Shaping a minibinder against an SMI1/KNR4 family protein

A tyrosine on a loop marks the binding site of our target, an SMI1/KNR4 family protein from Bacillota. In the starting design, a minibinder of 77 residues, side chains from the first two of its three helices gather around this ring.

Target sequence: MSYKDYKKAVELIEKNKEGLYKSDGASIEAINLAEEMLDLKFSKLYREFLLSFGALSFNGEEIFGIVSSEDLTIKGEPNGIWLTLKERESSNLPNNLIVIYNTGYSELLCLDYNNVNKENEPRVVLFVPGVDLEYQTYEVISDDLGSFLLDRVNFALGSNLGID

Starting binder: MDYEEARRLFFSPFKRKLRRALRRFFKLTGKSIEAFLELLEKRMEYMREIYYDEGNEDLREYFEYRLKIFKEFLEER

Predicted starting complex, target first:
């Protein structure tokens, strides 16, 4: 379940706070403005993430969001609002996608508001900037933000334990 | 985290992510590994220019480290 995975991920982060860096949580006003700028209605899990964290890094795994409630246009990758708008302009990123993660190898992972699960949460899909849109398959990487966050937290903790 | 531990963690996860990205690119396009490496180099240069224009020196170091990992991968082929 999407909320169960999200809460489990948060519990793991709380038990390992030394690896956590986050923004101040976003204000409700900033979230509403971001929805206006992107012309999208954010899902319940993404709103909760933005309210609680803004954006976060856990042991080097970054999940993009709102880095400043006072300026949604701060340039740079932790700012998922700016990056989403930038990629719409520069790489023809579809308007139904919000970028939440960069693998570092020309792969953006995105919330897809045209591909929701049973709980009405957008799935996380692949977009490869610089590849023509006709080739993009928007491969599902994770069932929602909750499952994705849990996967990244488990990955970050497994790497620290030296298990390949 | 000491230097050797950090090095082990960075090299292992990054190479796995790189191999996966190569596989996905080939699945999407049918194009060569050289086409992917060209795409990746252009993308990294674009992102580097953005970070310099933003004045973010910490992200510059991180970006150059990823480029180093990429070049090491090429040499191991």
């Amino acid at each position: 379940m999407s909320y169960k995975d999200y809460k489990k991920a948060v519990e793991l982060i709380e038990k390992n706070k030394e690896g956590l860096y986050k923004s101040d949580g976003a204000s409700i006003e900033a979230i509403n403005l971001a929805e206006e700028m992107l012309d999208l209605k954010f899902s319940k899990l993404y709103r909760e993430f933005l309210l609680s964290f803004g954006a976060l890094s856990f042991n080097g795994e970054e999940i993009f969001g709102i880095v400043s409630s006072e300026d949604l246009t701060i340039k740079g990758e932790p700012n998922g609002i700016w990056l989403t708008l930038k990629e719409r302009e520069s790489s023809n990123l579809p308007n139904n996608l919000i970028v939440i993660y960069n693998t570092g190898y020309s792969e953006l992972l995105c919330l897809d508001y045209n591909n929701v699960n049973k709980e009405n949460e957008p799935r996380v899909v692949l977009f490869v900037p610089g590849v023509d849109l006709e080739y993009q398959t928007y491969e599902v990487i994770s069932d929602d933000l909750g499952s994705f966050l849990l996967d990244r937290v488990n990955f970050a903790l497994g790497s620290n334990l030296g298990i390949d | 985290m000491d230097y050797e531990e950090a090095r082990r963690l960075f090299f292992s996860p990054f190479k796995r992510k790189l191999r996966r990205a190569l596989r996905r690119f080939f699945k999407l396009t049918g194009k060569s590994i050289e086409a992917f490496l060209e795409l990746l180099e252009k993308r990294m240069e674009y992102m580097r220019e953005i970070y310099y224009d933003e004045g973010n020196e910490d992200l510059r170091e991180y970006f150059e480290y990823r480029l180093k990992i990429f070049k090491e991968f090429l040499e191991e082929r």

The tyrosine is the target's Tyr105, and the surface around it mixes glutamates, lysines and nonpolar patches. Every structure and every change in binding here is computed, not measured. Each variant is built from, and compared with, the best design so far, which we call the parent.

1. We begin with glutamate in place of Arg24, which reaches from binder helix 1 to form a salt bridge with the target's Glu107 and rest on Leu126. This variant, set against the parent, is predicted to be a far weaker binder. It has no reliable pose, plausibly because the edit turns attraction to Glu107 into repulsion.

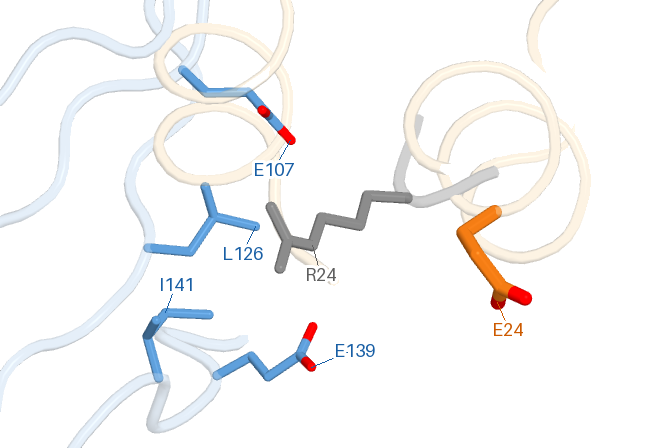
Glutamate (orange) in place of Arg24 (gray), overlaid on the parent's pose, with target residues Glu107, Leu126 and Glu139 in blue. Only one of the repeated predictions is pictured each time, with dashes for its possible hydrogen bonds; some don't hold up in repeat predictions, and the text doesn't count them.

2. Consider arginine in place of Ile69, a helix 3 residue with no consistent target contact. The edit produces about equivalent modelled binding, and the parent stays. Binder Tyr46 now touches the target's Lys86, but the arginine finds no lasting partner, which probably explains why so different a side chain matters so little.

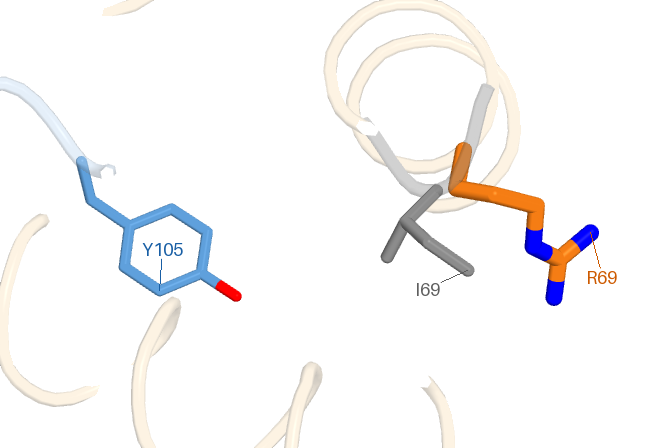
Arginine in place of Ile69, shown with target Tyr105.

3. On helix 2 we have lysine in place of Tyr46, whose ring lies against the target's Ser90. For the complex, this is computed to be a roughly affinity-neutral change, and it is not kept. The lysine only grazes Ser90 and Ser91, while binder Phe10 picks up the target's Gly60. The ring seems dispensable in this parent.

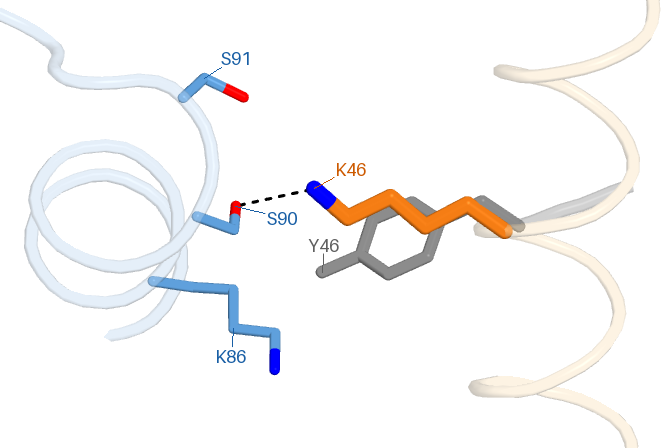
Lysine in place of Tyr46, with target Lys86, Ser90 and Ser91.

4. Now take tyrosine in place of Lys17. This helix 1 lysine pairs with the target's Glu61, hydrogen-bonds to Tyr101 and leans on Tyr105 and Phe155, although it sits near the like-charged Arg152. In terms of predicted binding, the edit is a step backward. The variant cannot be placed with confidence; presumably the lysine's polar contacts are worth more than relief from Arg152.

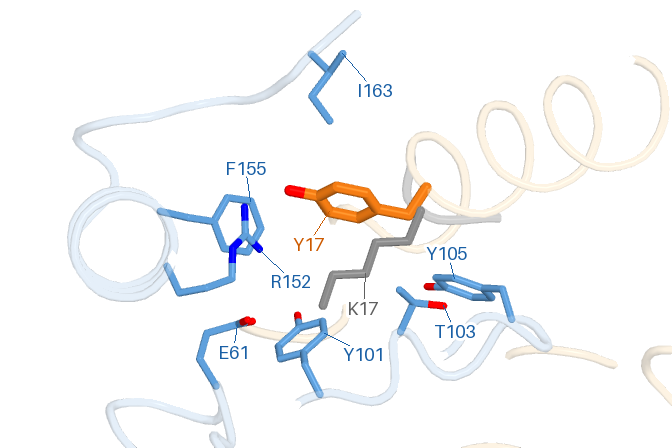
Tyrosine in place of Lys17, with target Glu61, Tyr101, Tyr105, Arg152 and Phe155.

5. This variant has lysine in place of Arg43, which extends from helix 2 to make a salt bridge with the target's Glu87 and lie against Ser106 and Pro129. It is expected to be a weaker binder than the parent, and its pose is uncertain. Since the charge is unchanged, arginine's longer reach and flat guanidinium group probably matter.

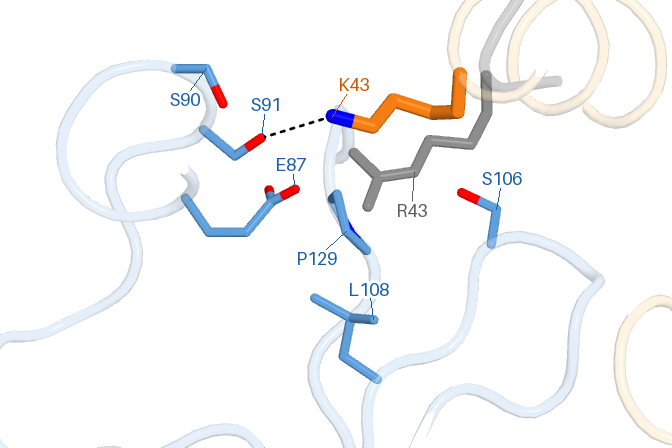
Lysine in place of Arg43, with target Glu87, Ser106 and Pro129.

6. Alanine in place of Met47 shortens a helix 2 side chain that touches the target's Glu77. Compared with the parent, it produces much the same predicted binding, so methionine stays. Alanine makes no steady contact and binder Phe14 stops packing against the target's Tyr105, while binder Tyr46 gains a hydrogen bond to Lys86. Either methionine contributes little, or these changes cancel.

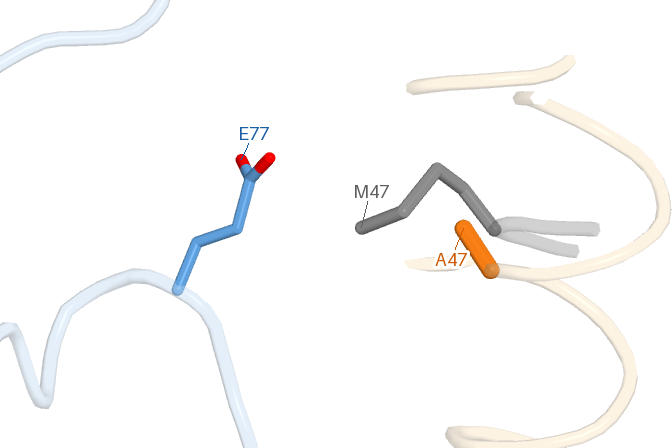
Alanine in place of Met47, with target Glu77.

7. Next is tryptophan in place of Phe25, a helix 1 ring resting on the target's Val131. The model treats this as an affinity-reducing change and gives no dependable pose. Both residues are aromatic, so the larger ring system may simply fit this spot less well.

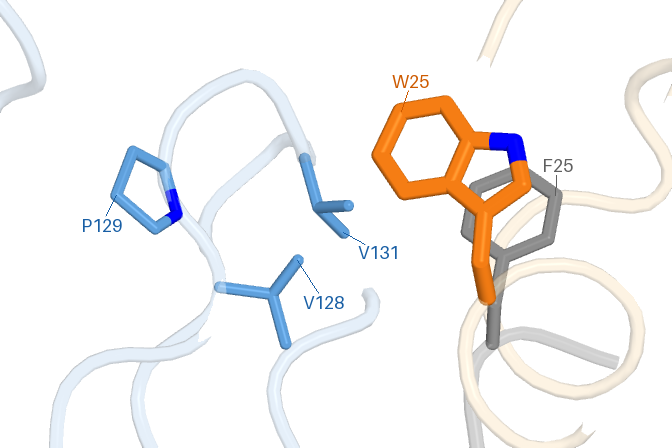
Tryptophan in place of Phe25, with target Val128, Pro129 and Val131.

8. One turn along the helix comes methionine in place of Leu28, which contacts the target's Val128 and Thr137. In terms of predicted binding this is an improvement, and the variant becomes the parent. Methionine keeps Val128 and trades Thr137 for Leu126, Val131, Tyr135 and Gln136; binder Thr29 also meets Tyr135. A flexible, unbranched chain likely spreads better over this largely nonpolar patch.

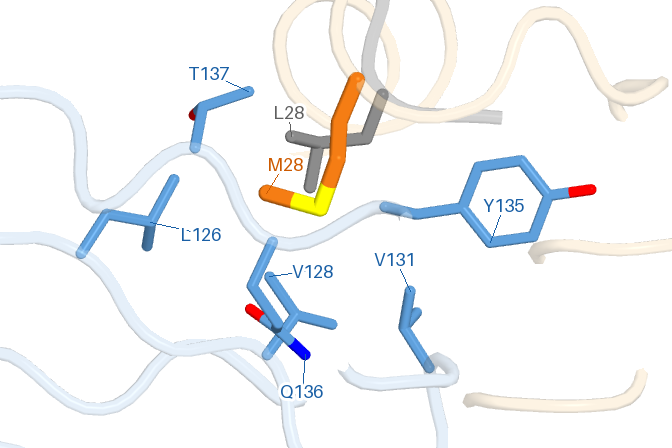
Methionine in place of Leu28, with target Leu126, Val128, Val131 and Tyr135.

9. Here we have lysine in place of Arg24. In the current parent, the arginine contacts the target's Glu107 and Leu126 and also hydrogen-bonds to the backbone of Ile163. The variant is a weaker predicted binder, with no well-defined pose. Together with the glutamate result, this suggests that positive charge helps but that arginine's several hydrogen-bond donors count too.

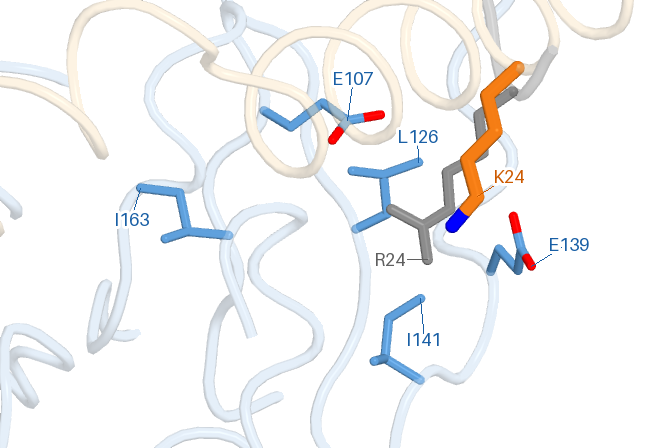
Lysine in place of Arg24, with target Glu107, Leu126 and Ile163.

10. Four edits arrive together: asparagine in place of Arg8, lysine in place of Pro13, asparagine in place of Ile50 and glycine in place of Tyr52. Pro13 on helix 1 touches the target's Phe155, and Ile50 on helix 2 touches Trp82; the other two have no steady partners. The set produces tighter modelled binding, and all four carry forward. Binder Lys13 hydrogen-bonds to the target backbone at Phe155 and Ala156, and Asn50 to the target's Lys86, while Asn8 and Gly52 remain unengaged. Binder Arg20 and Arg24 also gain polar contacts with the target's C-terminal tail. The added bonds may explain the gain, but no single edit can be credited.

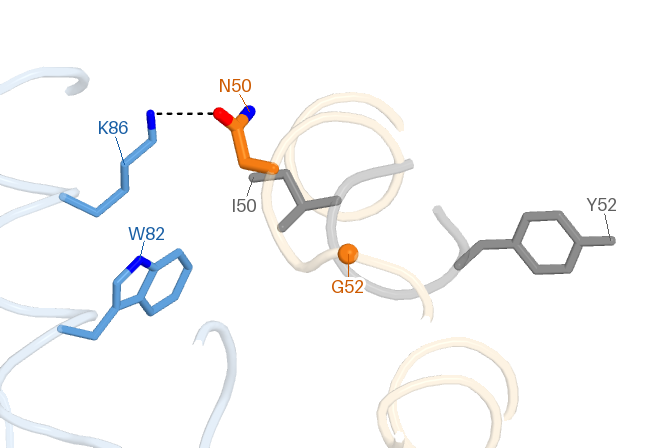
Asparagine in place of Ile50 and glycine in place of Tyr52, with target Trp82 and Lys86.

11. On helix 3, consider tryptophan in place of Arg66, which lies against the target's Gly104 and Tyr105. For the complex, this is computed to reduce affinity. Tryptophan retains only Tyr105. Although binder Tyr51 gains the target's Leu83, binder Lys13 loses Phe155 and Arg20 loses a hydrogen bond to Leu161. The bulky ring may nudge the binder enough to disturb distant contacts.

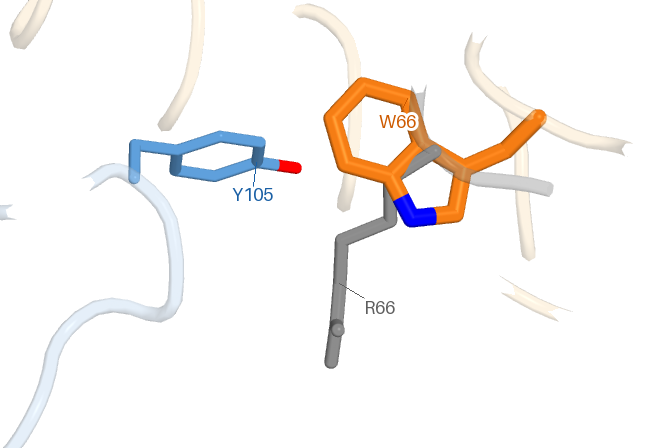
Tryptophan in place of Arg66, with target Tyr105 and the parent overlaid on the variant's pose.

12. Arginine in place of Asn50 replaces a side chain that hydrogen-bonds to the target's Lys86. In terms of expected binding, it is a step back from the parent. The arginine merely brushes Lys75, Trp82, Lys86 and Ser90. Binder Tyr51 gains a hydrogen bond, but Lys13, Phe14 and Lys17 each lose a polar contact. A long cation probably sits poorly near two target lysines.

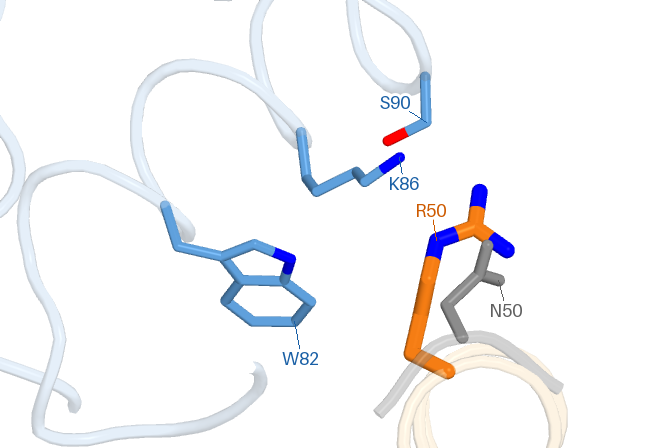
Arginine in place of Asn50, with target Trp82, Lys86 and Ser90.

13. This variant combines phenylalanine in place of Arg16, asparagine in place of Lys17, tryptophan in place of Met28 and glutamate in place of Arg66. In the parent, Arg16 touches the target's Leu161, Lys17 pairs with Glu61 and Asp164, Met28 covers the Val128 patch, and Arg66 meets Gly104 and Tyr105. The variant is predicted to be a far weaker binder and has no trustworthy pose. Lost positive charge and added bulk are both possible causes, which we cannot separate.

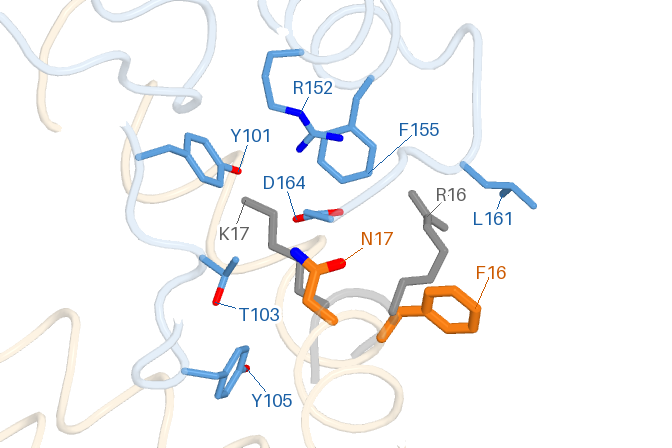
Asparagine in place of Lys17 and phenylalanine in place of Arg16, overlaid on the parent's pose, with target Tyr105, Phe155, Leu161 and Asp164.

14. We return to the ring that rests on the target's Val131, with arginine in place of Phe25. The edit produces much looser modelled binding, and the placement is uncertain. Charge likely suits this nonpolar surface poorly; recalling tryptophan, we can infer that both size and hydrophobicity matter.

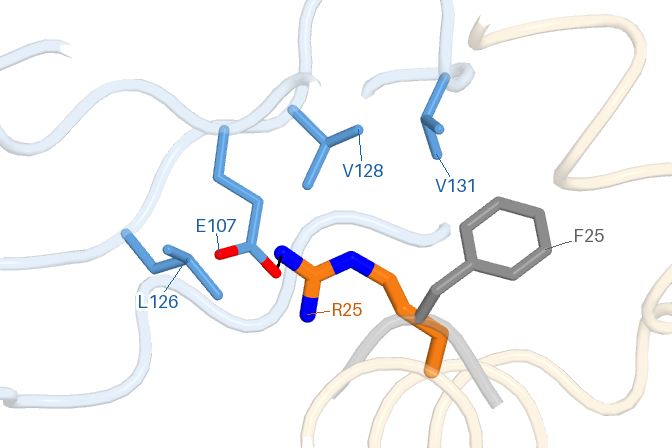
Arginine in place of Phe25, with target Glu107, Leu126, Val128 and Val131.

15. Now take isoleucine in place of Lys31, tyrosine in place of Phe36, and glutamine in place of both Tyr46 and Tyr62. Lys31, in a loop, grazes the target's Tyr135; on helix 2, Phe36 touches Tyr105 and Tyr46 hydrogen-bonds to Glu87 and Ser90; Tyr62 on helix 3 has no regular contact. The combination sharply reduces predicted affinity and leaves no reliable pose to explain why. Tyr46 tolerates lysine in an earlier parent, but lacks these hydrogen bonds there, so even that position cannot be cleared.

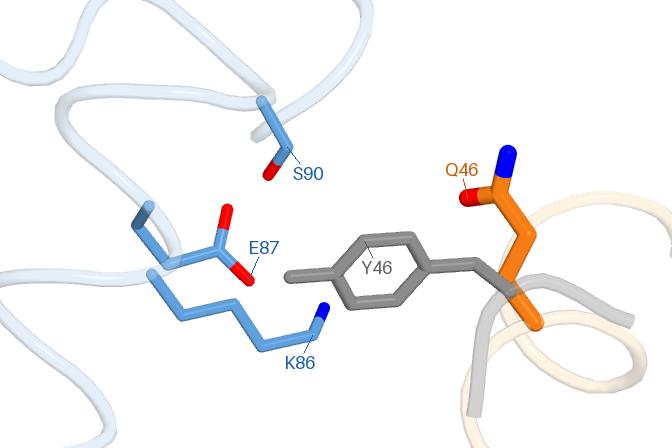
Glutamine in place of Tyr46, with target Lys86, Glu87 and Ser90.

16. Next is glutamine in place of Met47, which in this parent has no steady target contact. In terms of predicted binding, the edit is a large improvement, and it is kept. Glutamine lies against the target's Glu77 and hydrogen-bonds to it, something an amide does readily and methionine and alanine side chains do not. The pose also shifts: binder Arg24 gains a salt bridge to Glu139, and Asn50 meets Lys75 and Trp82, while binder Lys13, Phe14 and Arg16 each give up a contact. The gain probably reflects both the new bond and the reseating.

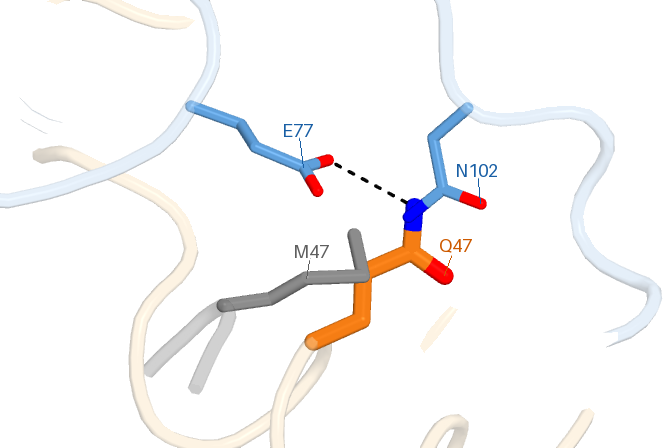
Glutamine in place of Met47, with target Glu77 and Asn102 and the parent overlaid on the variant's pose.

17. Consider lysine in place of Arg66, which now rests on the target's Gly104 and hydrogen-bonds to its backbone. Set against the parent, the variant is expected to be a far weaker binder. Lysine hardly reaches Gly104, and binder Arg20 loses the target's Asp164. As with tryptophan, the Gly104 contact suffers, suggesting that arginine's shape matters beyond its charge.

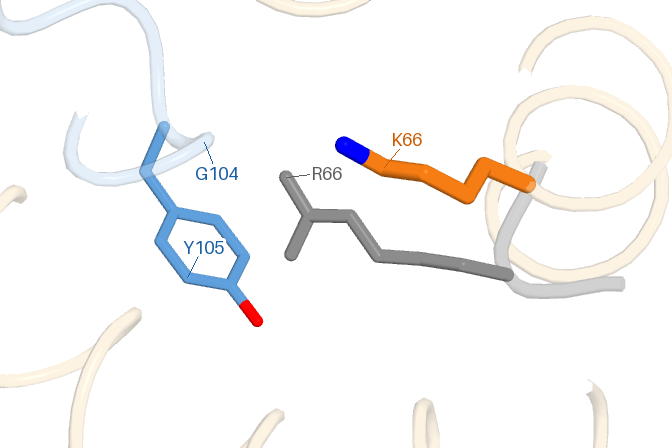
Lysine in place of Arg66, with target Gly104 and Tyr105.

The best design overall is variant 16, which differs from the start by Asn8, Lys13, Met28, Gln47, Asn50 and Gly52. It is predicted to bind far better than the starting design, and its interface is modelled with confidence.

Final binder: MDYEEARNLFFSKFKRKLRRALRRFFKMTGKSIEAFLELLEKRMEYQRENYGDEGNEDLREYFEYRLKIFKEFLEER

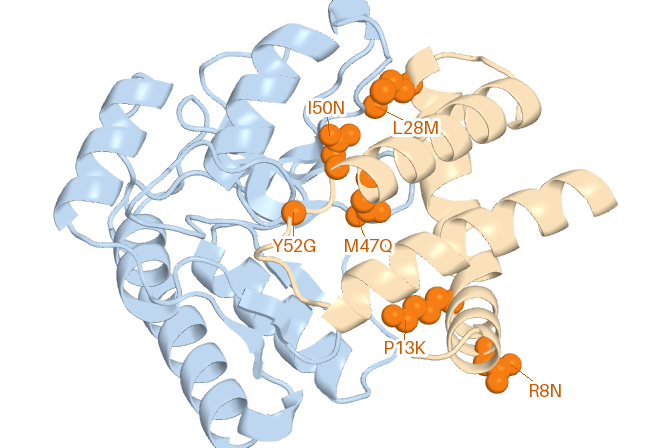
The final complex, with the target pale blue, the binder pale orange and side chains that differ from the start as orange spheres.

What does this target want from a binder? The predictions favor a nonpolar cradle for its Tyr105, supplied by binder Phe14, Leu18 and Leu40, although no variant tests these three. On the patch formed by the target's Val128, Val131 and Tyr135, they favor phenylalanine at binder position 25 and flexible methionine at 28.

Around these contacts, they favor arginine at binder position 24 for the target's Glu107 and Glu139, at 43 for Glu87 and at 66 for the Gly104 backbone, with lysine at 17 beside Tyr105 and Asp164. Neutral amides suit the end of helix 2: glutamine at 47 for Glu77 and, less certainly, asparagine at 50. The edits to avoid, by these predictions, are lysine in place of any of those three arginines, negative charge at 24, arginine at 25 or 50, and bulkier aromatic side chains at 17, 25 or 66.